Interviewer: The target is a UBX domain-containing protein from rosids: MLLQELERQLGAKEASLPKEPQADEENAITLLIRMPDGTRRGRRFLRSDKLQSLFNFIDIARVVKPNTYRLVRPYPRHAFGDGESESTLNDLGLTSKQEALFLELI

The starting minibinder is: NIIEDLKEKIDYLDGKIDFIYYEIEQVLIEIRNNENDSSKKIEKLYKKLYELIEELREFKELKEIVEEIKEKAIKSQ

Predicted starting complex, target first:
Amino acid sequence: MLLQELERQLGAKEASLPKEPQADEENAITLLIRMPDGTRRGRRFLRSDKLQSLFNFIDIARVVKPNTYRLVRPYPRHAFGDGESESTLNDLGLTSKQEALFLELI
Amino acid sequence: NIIEDLKEKIDYLDGKIDFIYYEIEQVLIEIRNNENDSSKKIEKLYKKLYELIEELREFKELKEIVEEIKEKAIKSQ
């Protein structure tokens, strides 16, 4: 029962991801996330996409439980959490063509 | 403080190294997908790969230098 609910939630998160932009789109950025197990996951987003889309992308990897981590930009150092989920990447200053982030468990 | 600044620089370099590994992986996928295609496309992909490998070496060397500086700063406290 709880496993089936989790699988349904992760399926909804995957379905809600915005279309991955082409690499040559002007407002496309590549976000690369170092997961706690050392693996890396990367995907392109538009600067206008919400941070929630990035959390959804992380959650579908099934490496960490949803809502148990913060995203950290290492330089300049900044930690992003659930309170910013409705902000766009642009509003949060995640605007470089390549942004490398890591997870910090709560 | 200097030690915290050096830690942040190392984290930044780790991010750059992560991206270079990611780009190398993407180029290798393209090479495999085009192994029977035009030699000019494959040649450009290998050129990109070698450039990424050189860049990777440069960032790894820089990270080692910053790590050594940090260790020296810690020992001098």

Designer: All structures and binding effects here are computed predictions, plausible guesses rather than measurements.

Interviewer: With Asp18Ser/Tyr22Glu, would the binder hold the target more firmly?

Designer: No, far less firmly, by prediction. In the parent sequence, our best design so far, binder Asp18 forms salt bridges with target Arg34 and Arg40, while binder Tyr22 rests on target Leu32 and Gly42. The variant has no reliable placement, but replacing an aromatic ring with a charge beside a leucine is a plausible cost.

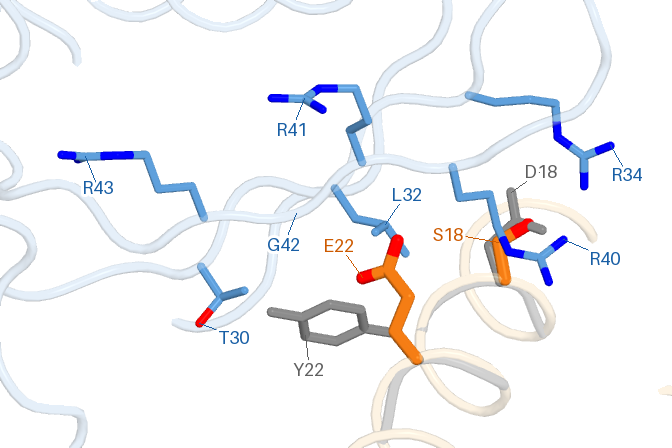
Asp18Ser/Tyr22Glu laid onto the parent pose, with old side chains gray, new ones orange, and target residues including Leu32, Arg34, Arg40 and Gly42 blue. Only one of the repeated predictions is pictured each time, with dashes for its possible hydrogen bonds; the discussion ignores those that don't recur across predictions.

Interviewer: Does the Tyr12Val/Phe19Gln variant outperform the parent sequence?

Designer: No, it is predicted to underperform badly. Binder Tyr12 originally lies against target Tyr75, and binder Phe19 covers a patch of target strands formed by Thr30, Leu32, Gln98, Glu99 and Ala100. The new contacts are uncertain, though losing both rings probably removes useful nonpolar packing.

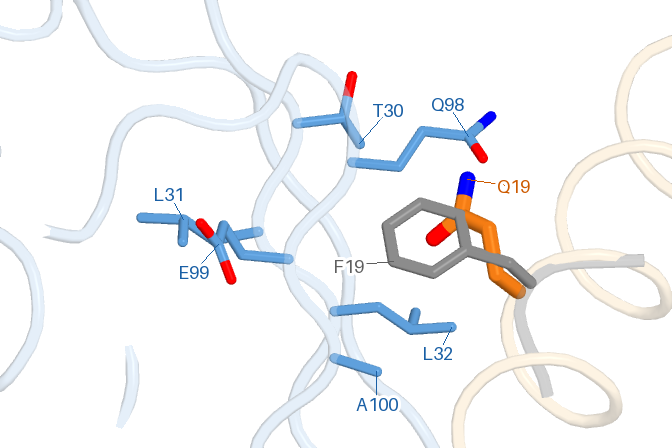
Phe19Gln overlaid on the parent pose, near target Thr30, Leu32 and Ala100.

Interviewer: Does Tyr21Phe/Glu23Pro cost us anything in binding?

Designer: Yes, much of the predicted binding is lost. In the parent, binder Tyr21 leans on target Arg40, and binder Glu23 hydrogen-bonds to target Gln98. No dependable pose emerges afterwards. Phenylalanine removes only a hydroxyl, whereas proline lacks the backbone hydrogen a helix needs and may distort the binder's first helix.

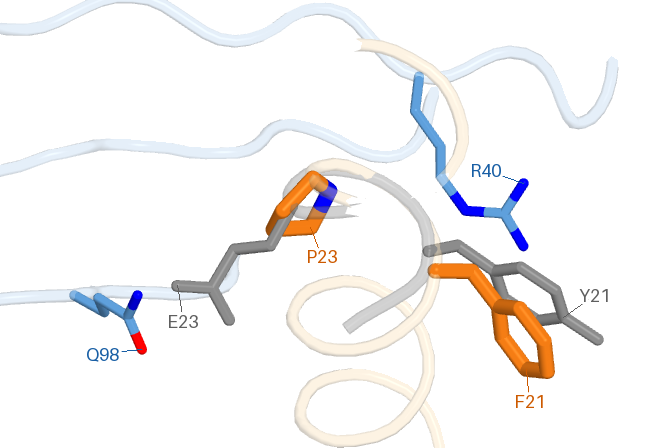
Tyr21Phe/Glu23Pro with target Arg40 and Gln98.

Interviewer: Does Asp11Tyr/Phe19Trp bring about stronger binding?

Designer: No, modelled binding weakens sharply, and the docking becomes uncertain. Binder Asp11 only grazes target Pro74 and Arg77 beforehand. Tryptophan may be too bulky for the strand patch under binder Phe19, but the new tyrosine could also contribute.

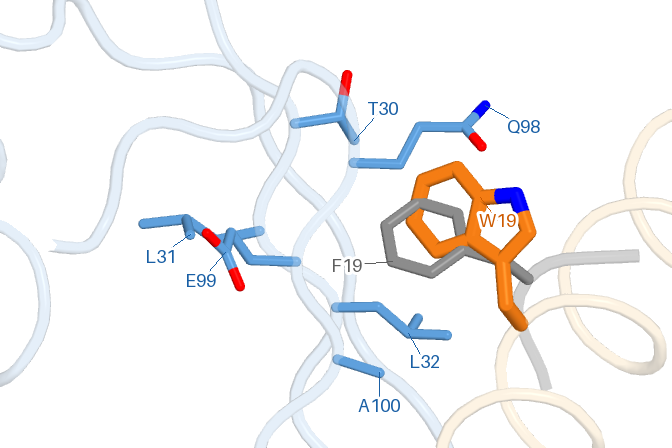
Phe19Trp beside target Thr30, Leu32 and Gln98.

Interviewer: What is the binding consequence of Asp11Asn/Phe19Asn?

Designer: Greatly reduced binding is predicted, with no trustworthy pose. Binder position 11 loses a peripheral charge, while position 19 trades its ring for a short polar amide. I suspect that amide is a poor partner for target Leu32 and Ala100.

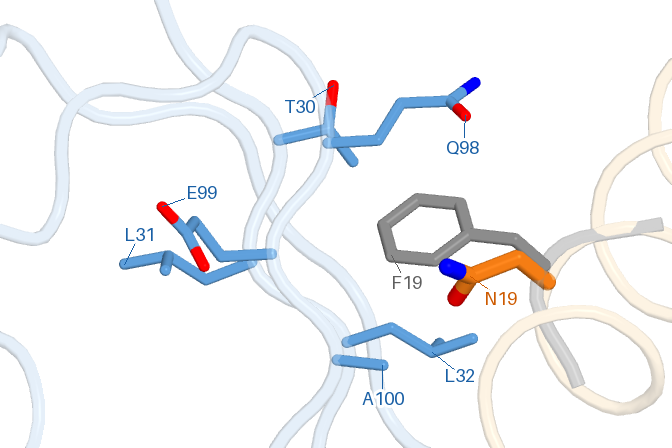
Phe19Asn superimposed on the parent pose, by target Leu32, Glu99 and Ala100.

Interviewer: Does the Glu8Leu/Asp14Ala variant enhance binding?

Designer: No, it reduces predicted binding. Binder Glu8 sits against target Arg77 in the parent, and binder Asp14 brushes target Arg34. Where the replacements settle is unclear, but removing acids near arginines may weaken the electrostatic attraction.

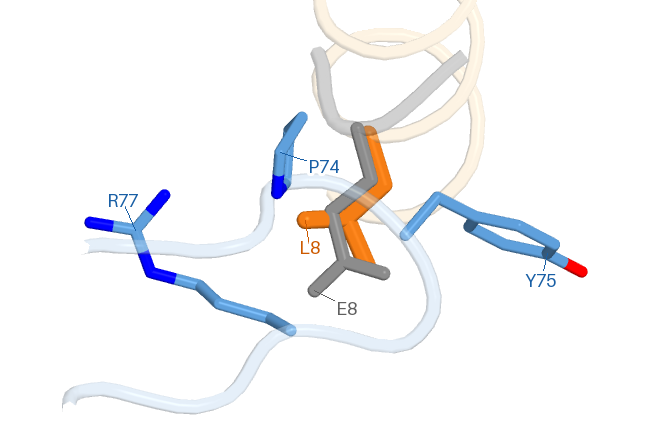
Glu8Leu with target Pro74, Tyr75 and Arg77.

Interviewer: If the binder carried Tyr12Leu/Phe19His, would it grip more firmly?

Designer: No, its expected grip is far weaker, and its position is unresolved. Leucine lacks the flat face that binder Tyr12 offers target Tyr75. Histidine keeps a ring at binder position 19, but is perhaps too polar for the surface around target Leu32.

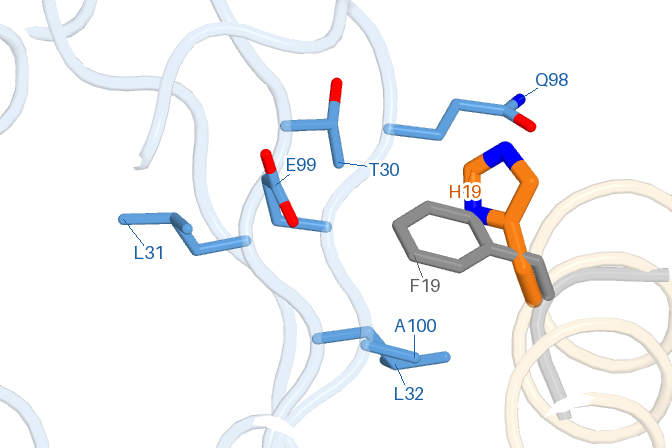
Phe19His laid onto the parent pose, near target Thr30, Leu32 and Gln98.

Interviewer: Does Lys9Tyr/Tyr22Gln bind better than the parent sequence?

Designer: No, it falls far short in the prediction. Binder Lys9 starts with only a glancing contact to target Tyr75, whereas binder Tyr22 covers target Leu32 and Gly42. Losing that cover seems the likelier problem, although there is no reliable new pose to check.

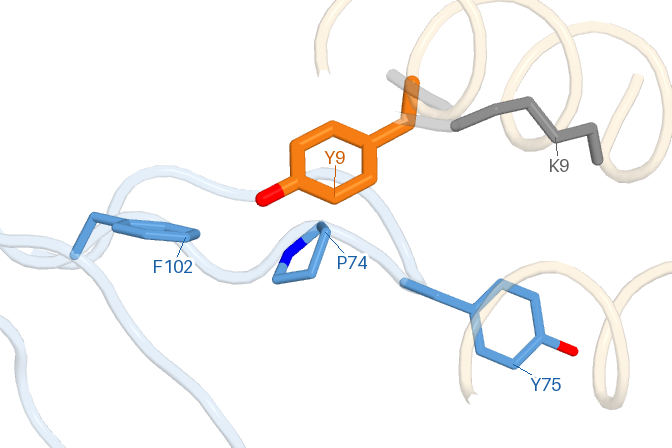
Lys9Tyr beside target Pro74, Tyr75 and Phe102.

Interviewer: Is there a binding cost to Asp18Ser/Phe19Ser?

Designer: Yes, a large predicted one, and the variant cannot be placed with confidence. Serine can reproduce neither binder Asp18's salt bridges to the target arginines nor binder Phe19's packing on the strands. Either loss could matter, and this pairing cannot separate them.

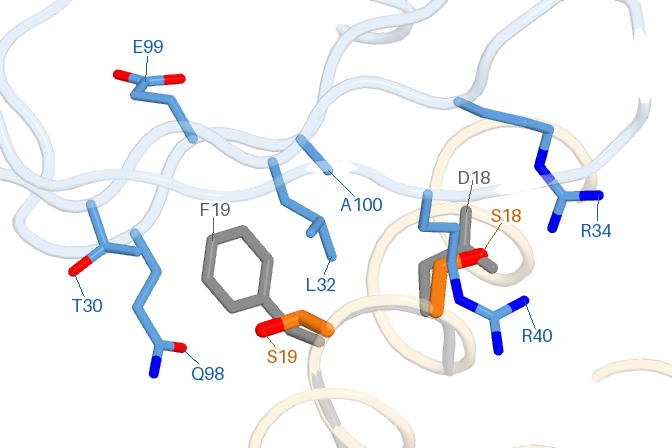
Asp18Ser/Phe19Ser overlaid on the parent pose, with target Leu32, Arg34, Arg40 and Gln98.

Interviewer: Does Glu8Leu/Phe19Tyr produce stronger binding?

Designer: No, computed binding weakens greatly, leaving no convincing pose. The binder again loses its acid beside target Arg77, but fares worse than with Glu8Leu/Asp14Ala. That suggests the strand patch tolerates the added hydroxyl at binder position 19 poorly.

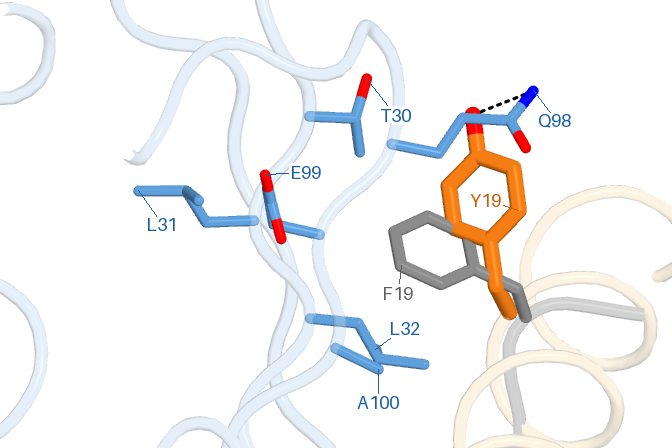
Phe19Tyr near target Thr30, Leu32 and Ala100.

Interviewer: How would you sum up the effect of Ile20Thr/Glu23Leu?

Designer: Enhanced binding is predicted, so both swaps enter the parent sequence. Binder position 20 has no lasting target contact before or after. At binder position 23, the hydrogen bond to target Gln98 gives way to a light touch, while binder Asp11 gains packing against target Phe102. Leucine favors helices and avoids burying a charge, which may help, but the contacts don't clearly explain the gain.

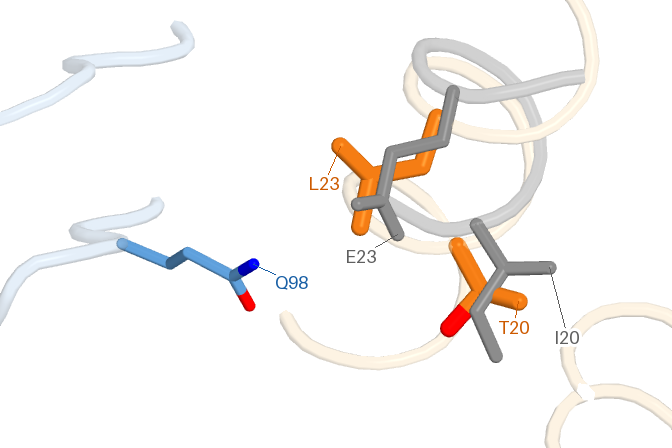
Ile20Thr/Glu23Leu with target Gln98.

Interviewer: Does Gly15His/Tyr22Phe improve binding?

Designer: No, it greatly reduces modelled binding, and the arrangement becomes uncertain. In the parent, binder Gly15 just reaches target Ala100, and binder Tyr22 lies over target Thr30, Leu32 and Gly42. Histidine might crowd the close approach that glycine allows, or the tyrosine hydroxyl might matter.

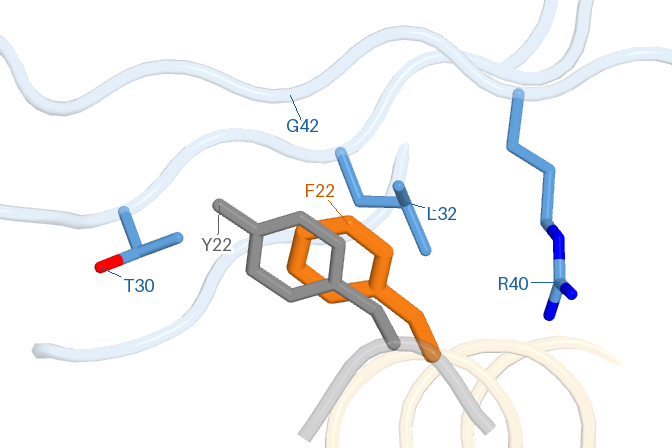
Tyr22Phe beside target Thr30, Leu32 and Gly42.

Interviewer: Would Leu13Phe/Phe19Val make the binder hold on more firmly?

Designer: Yes, far more firmly in the prediction, and both swaps are carried forward. Binder position 13 makes no steady target contact either way. Binder Val19 keeps target Leu32, Gln98 and Glu99, giving up Thr30 and Ala100. Binder Lys16 and Tyr22 now hydrogen-bond to the backbones of target Gln98 and Gly42, respectively. Binder Leu23 settles onto target Thr30, while binder Asp11 leaves target Phe102. A smaller, still nonpolar residue at 19 may let the helix seat better, though Phe13 could share the credit.

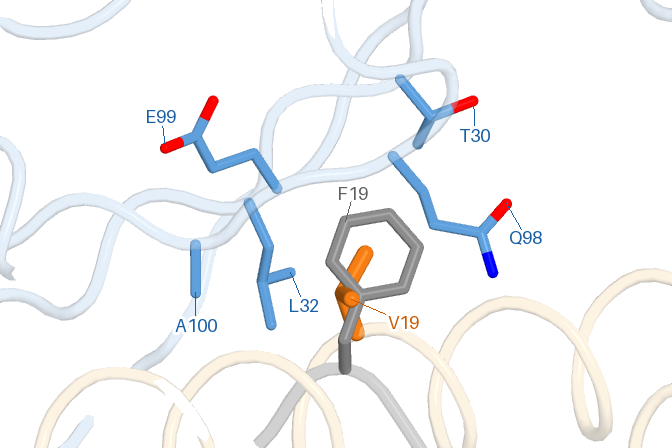
Phe19Val with target Thr30, Leu32, Gln98, Glu99 and Ala100.

Interviewer: Does the Gly15Leu/Tyr22Gln variant outperform this parent?

Designer: No, it is predicted to underperform. Binder Leu15 gains packing on target Leu32, Arg40, Ala100 and Phe102, but binder Gln22 merely skims Leu32, without the tyrosine's packing or hydrogen bond. The pose shifts: target Arg34 trades binder Asp18 for Asp11, and binder Glu8 leaves target Arg77 and approaches the similarly charged target Glu104. The added packing apparently cannot offset these disruptions.

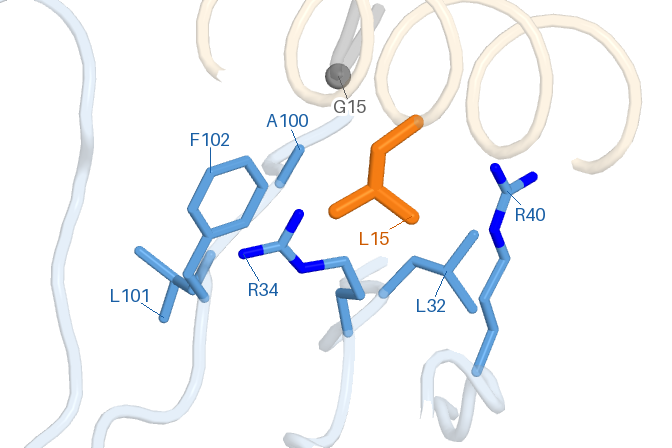
Gly15Leu among target Leu32, Arg40, Ala100 and Phe102.

Interviewer: Do we give up any binding with Glu8Tyr/Asp18Phe?

Designer: Yes, a great deal, as modelled. Binder Tyr8 still meets target Arg77, while binder Phe18 replaces the salt bridges with packing against target Leu32, Ile33, Arg34 and Arg40. The binder moves, losing its Lys9 contact with target Tyr75, its Lys16 bond to target Gln98 and its Val19 contact with target Glu99. The added bulk may push the helix out of register.

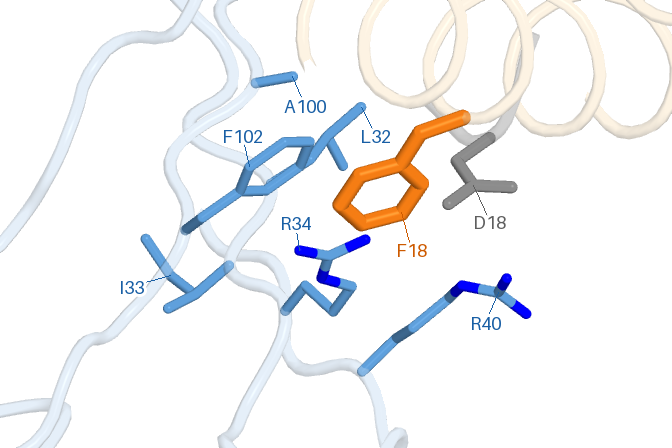
Asp18Phe near target Leu32, Ile33, Arg34 and Arg40.

Interviewer: Does Lys16Gln/Glu55Met lead to stronger binding?

Designer: Yes, stronger binding is expected, and both swaps join the parent sequence. Binder Gln16 keeps the bond to the backbone of target Gln98 and adds one to its side chain, as suits an amide that can both donate and accept. Binder Thr20 now bonds to Gln98 too. Binder position 55, on the second helix, goes from bonding to Gln98 to scarcely touching it, and binder Val19 loses target Glu99. The rearranged hydrogen bonds plausibly outweigh those losses, but neither swap is tested alone.

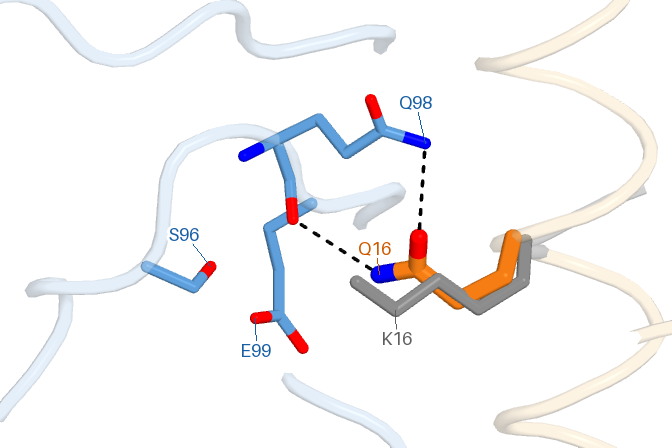
Lys16Gln with target Ser96, Gln98 and Glu99.

Interviewer: What does Lys9Ile/Asp18Ala do to binding?

Designer: Predicted binding is about the same, so the parent sequence stays. Binder Ile9 rests on target Tyr75 as the lysine does. Binder Ala18 still contacts target Arg40, without the salt bridges. Unless isoleucine compensates, those bridges look dispensable here, so the earlier losses involving position 18 may owe more to the particular replacements or their partner swaps.

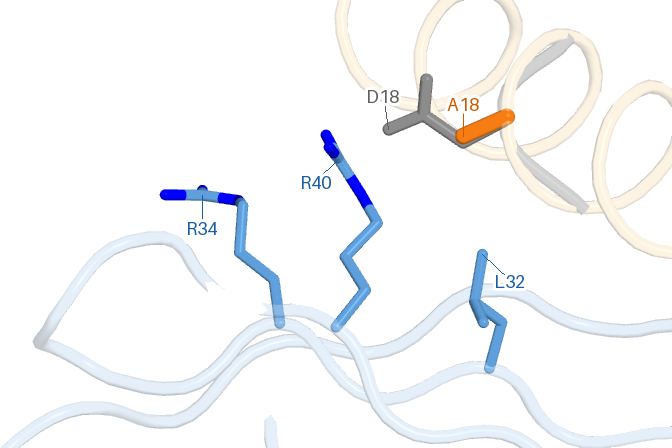
Asp18Ala beside target Leu32, Arg34 and Arg40.

Interviewer: Does the Gln16Lys/Val19Ala variant enhance binding?

Designer: No, it reduces computed binding. Binder Lys16 retains the backbone bond to target Gln98 and touches target Glu99, but loses the side-chain bond. Binder Ala19 meets target Gln98 and Glu99 but no longer Leu32, which binder Asp18 now contacts. Alanine may be too short, although reverting position 16 could also explain the decline.

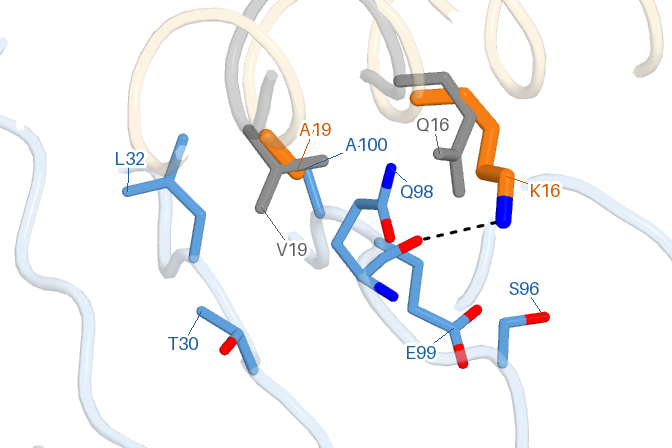
Gln16Lys/Val19Ala with target Leu32, Gln98 and Glu99.

Interviewer: Which design comes out best overall?

Designer: The one carrying Leu13Phe/Lys16Gln/Phe19Val/Ile20Thr/Glu23Leu/Glu55Met, which has a confidently modelled interface and far better predicted binding than the start. Its sequence is: NIIEDLKEKIDYFDGQIDVTYYLIEQVLIEIRNNENDSSKKIEKLYKKLYELIEMLREFKELKEIVEEIKEKAIKSQ

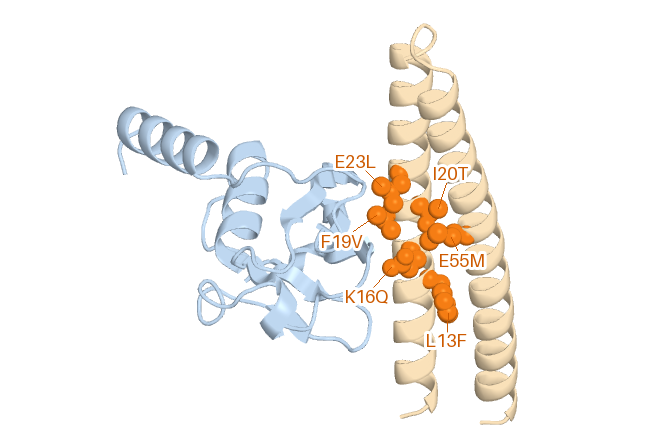
The whole final complex, with the target pale blue, the binder pale orange and side chains that differ from the start as orange spheres.

Interviewer: So what does this target want from a binder?

Designer: The predictions favor a helix that fits closely against the target's strands. At its center, binder position 19 suits a compact nonpolar side chain, with valine reaching target Leu32. Binder Tyr22 covers target Thr30, Leu32 and Gly42 and bonds to the Gly42 backbone, while binder Leu23 lies against target Thr30 and Gln98. Neutral polar residues, binder Gln16 and Thr20, supply hydrogen bonds to that same glutamine.

Toward the target's loop, binder Glu8 meets target Arg77, and binder Lys9 and Tyr12 meet target Tyr75. Binder Asp18 pairs with target Arg34 and Arg40, although alanine there is tolerated alongside Ile9.

Because the swaps come in pairs, individual preferences remain inferences. With that caution, the predictions argue against polar or aromatic residues at binder position 19, replacing Tyr12 or Tyr22, adding bulk at 15 or 18, and putting proline in the contact helix. They favor keeping the helix well seated over adding contacts that displace it.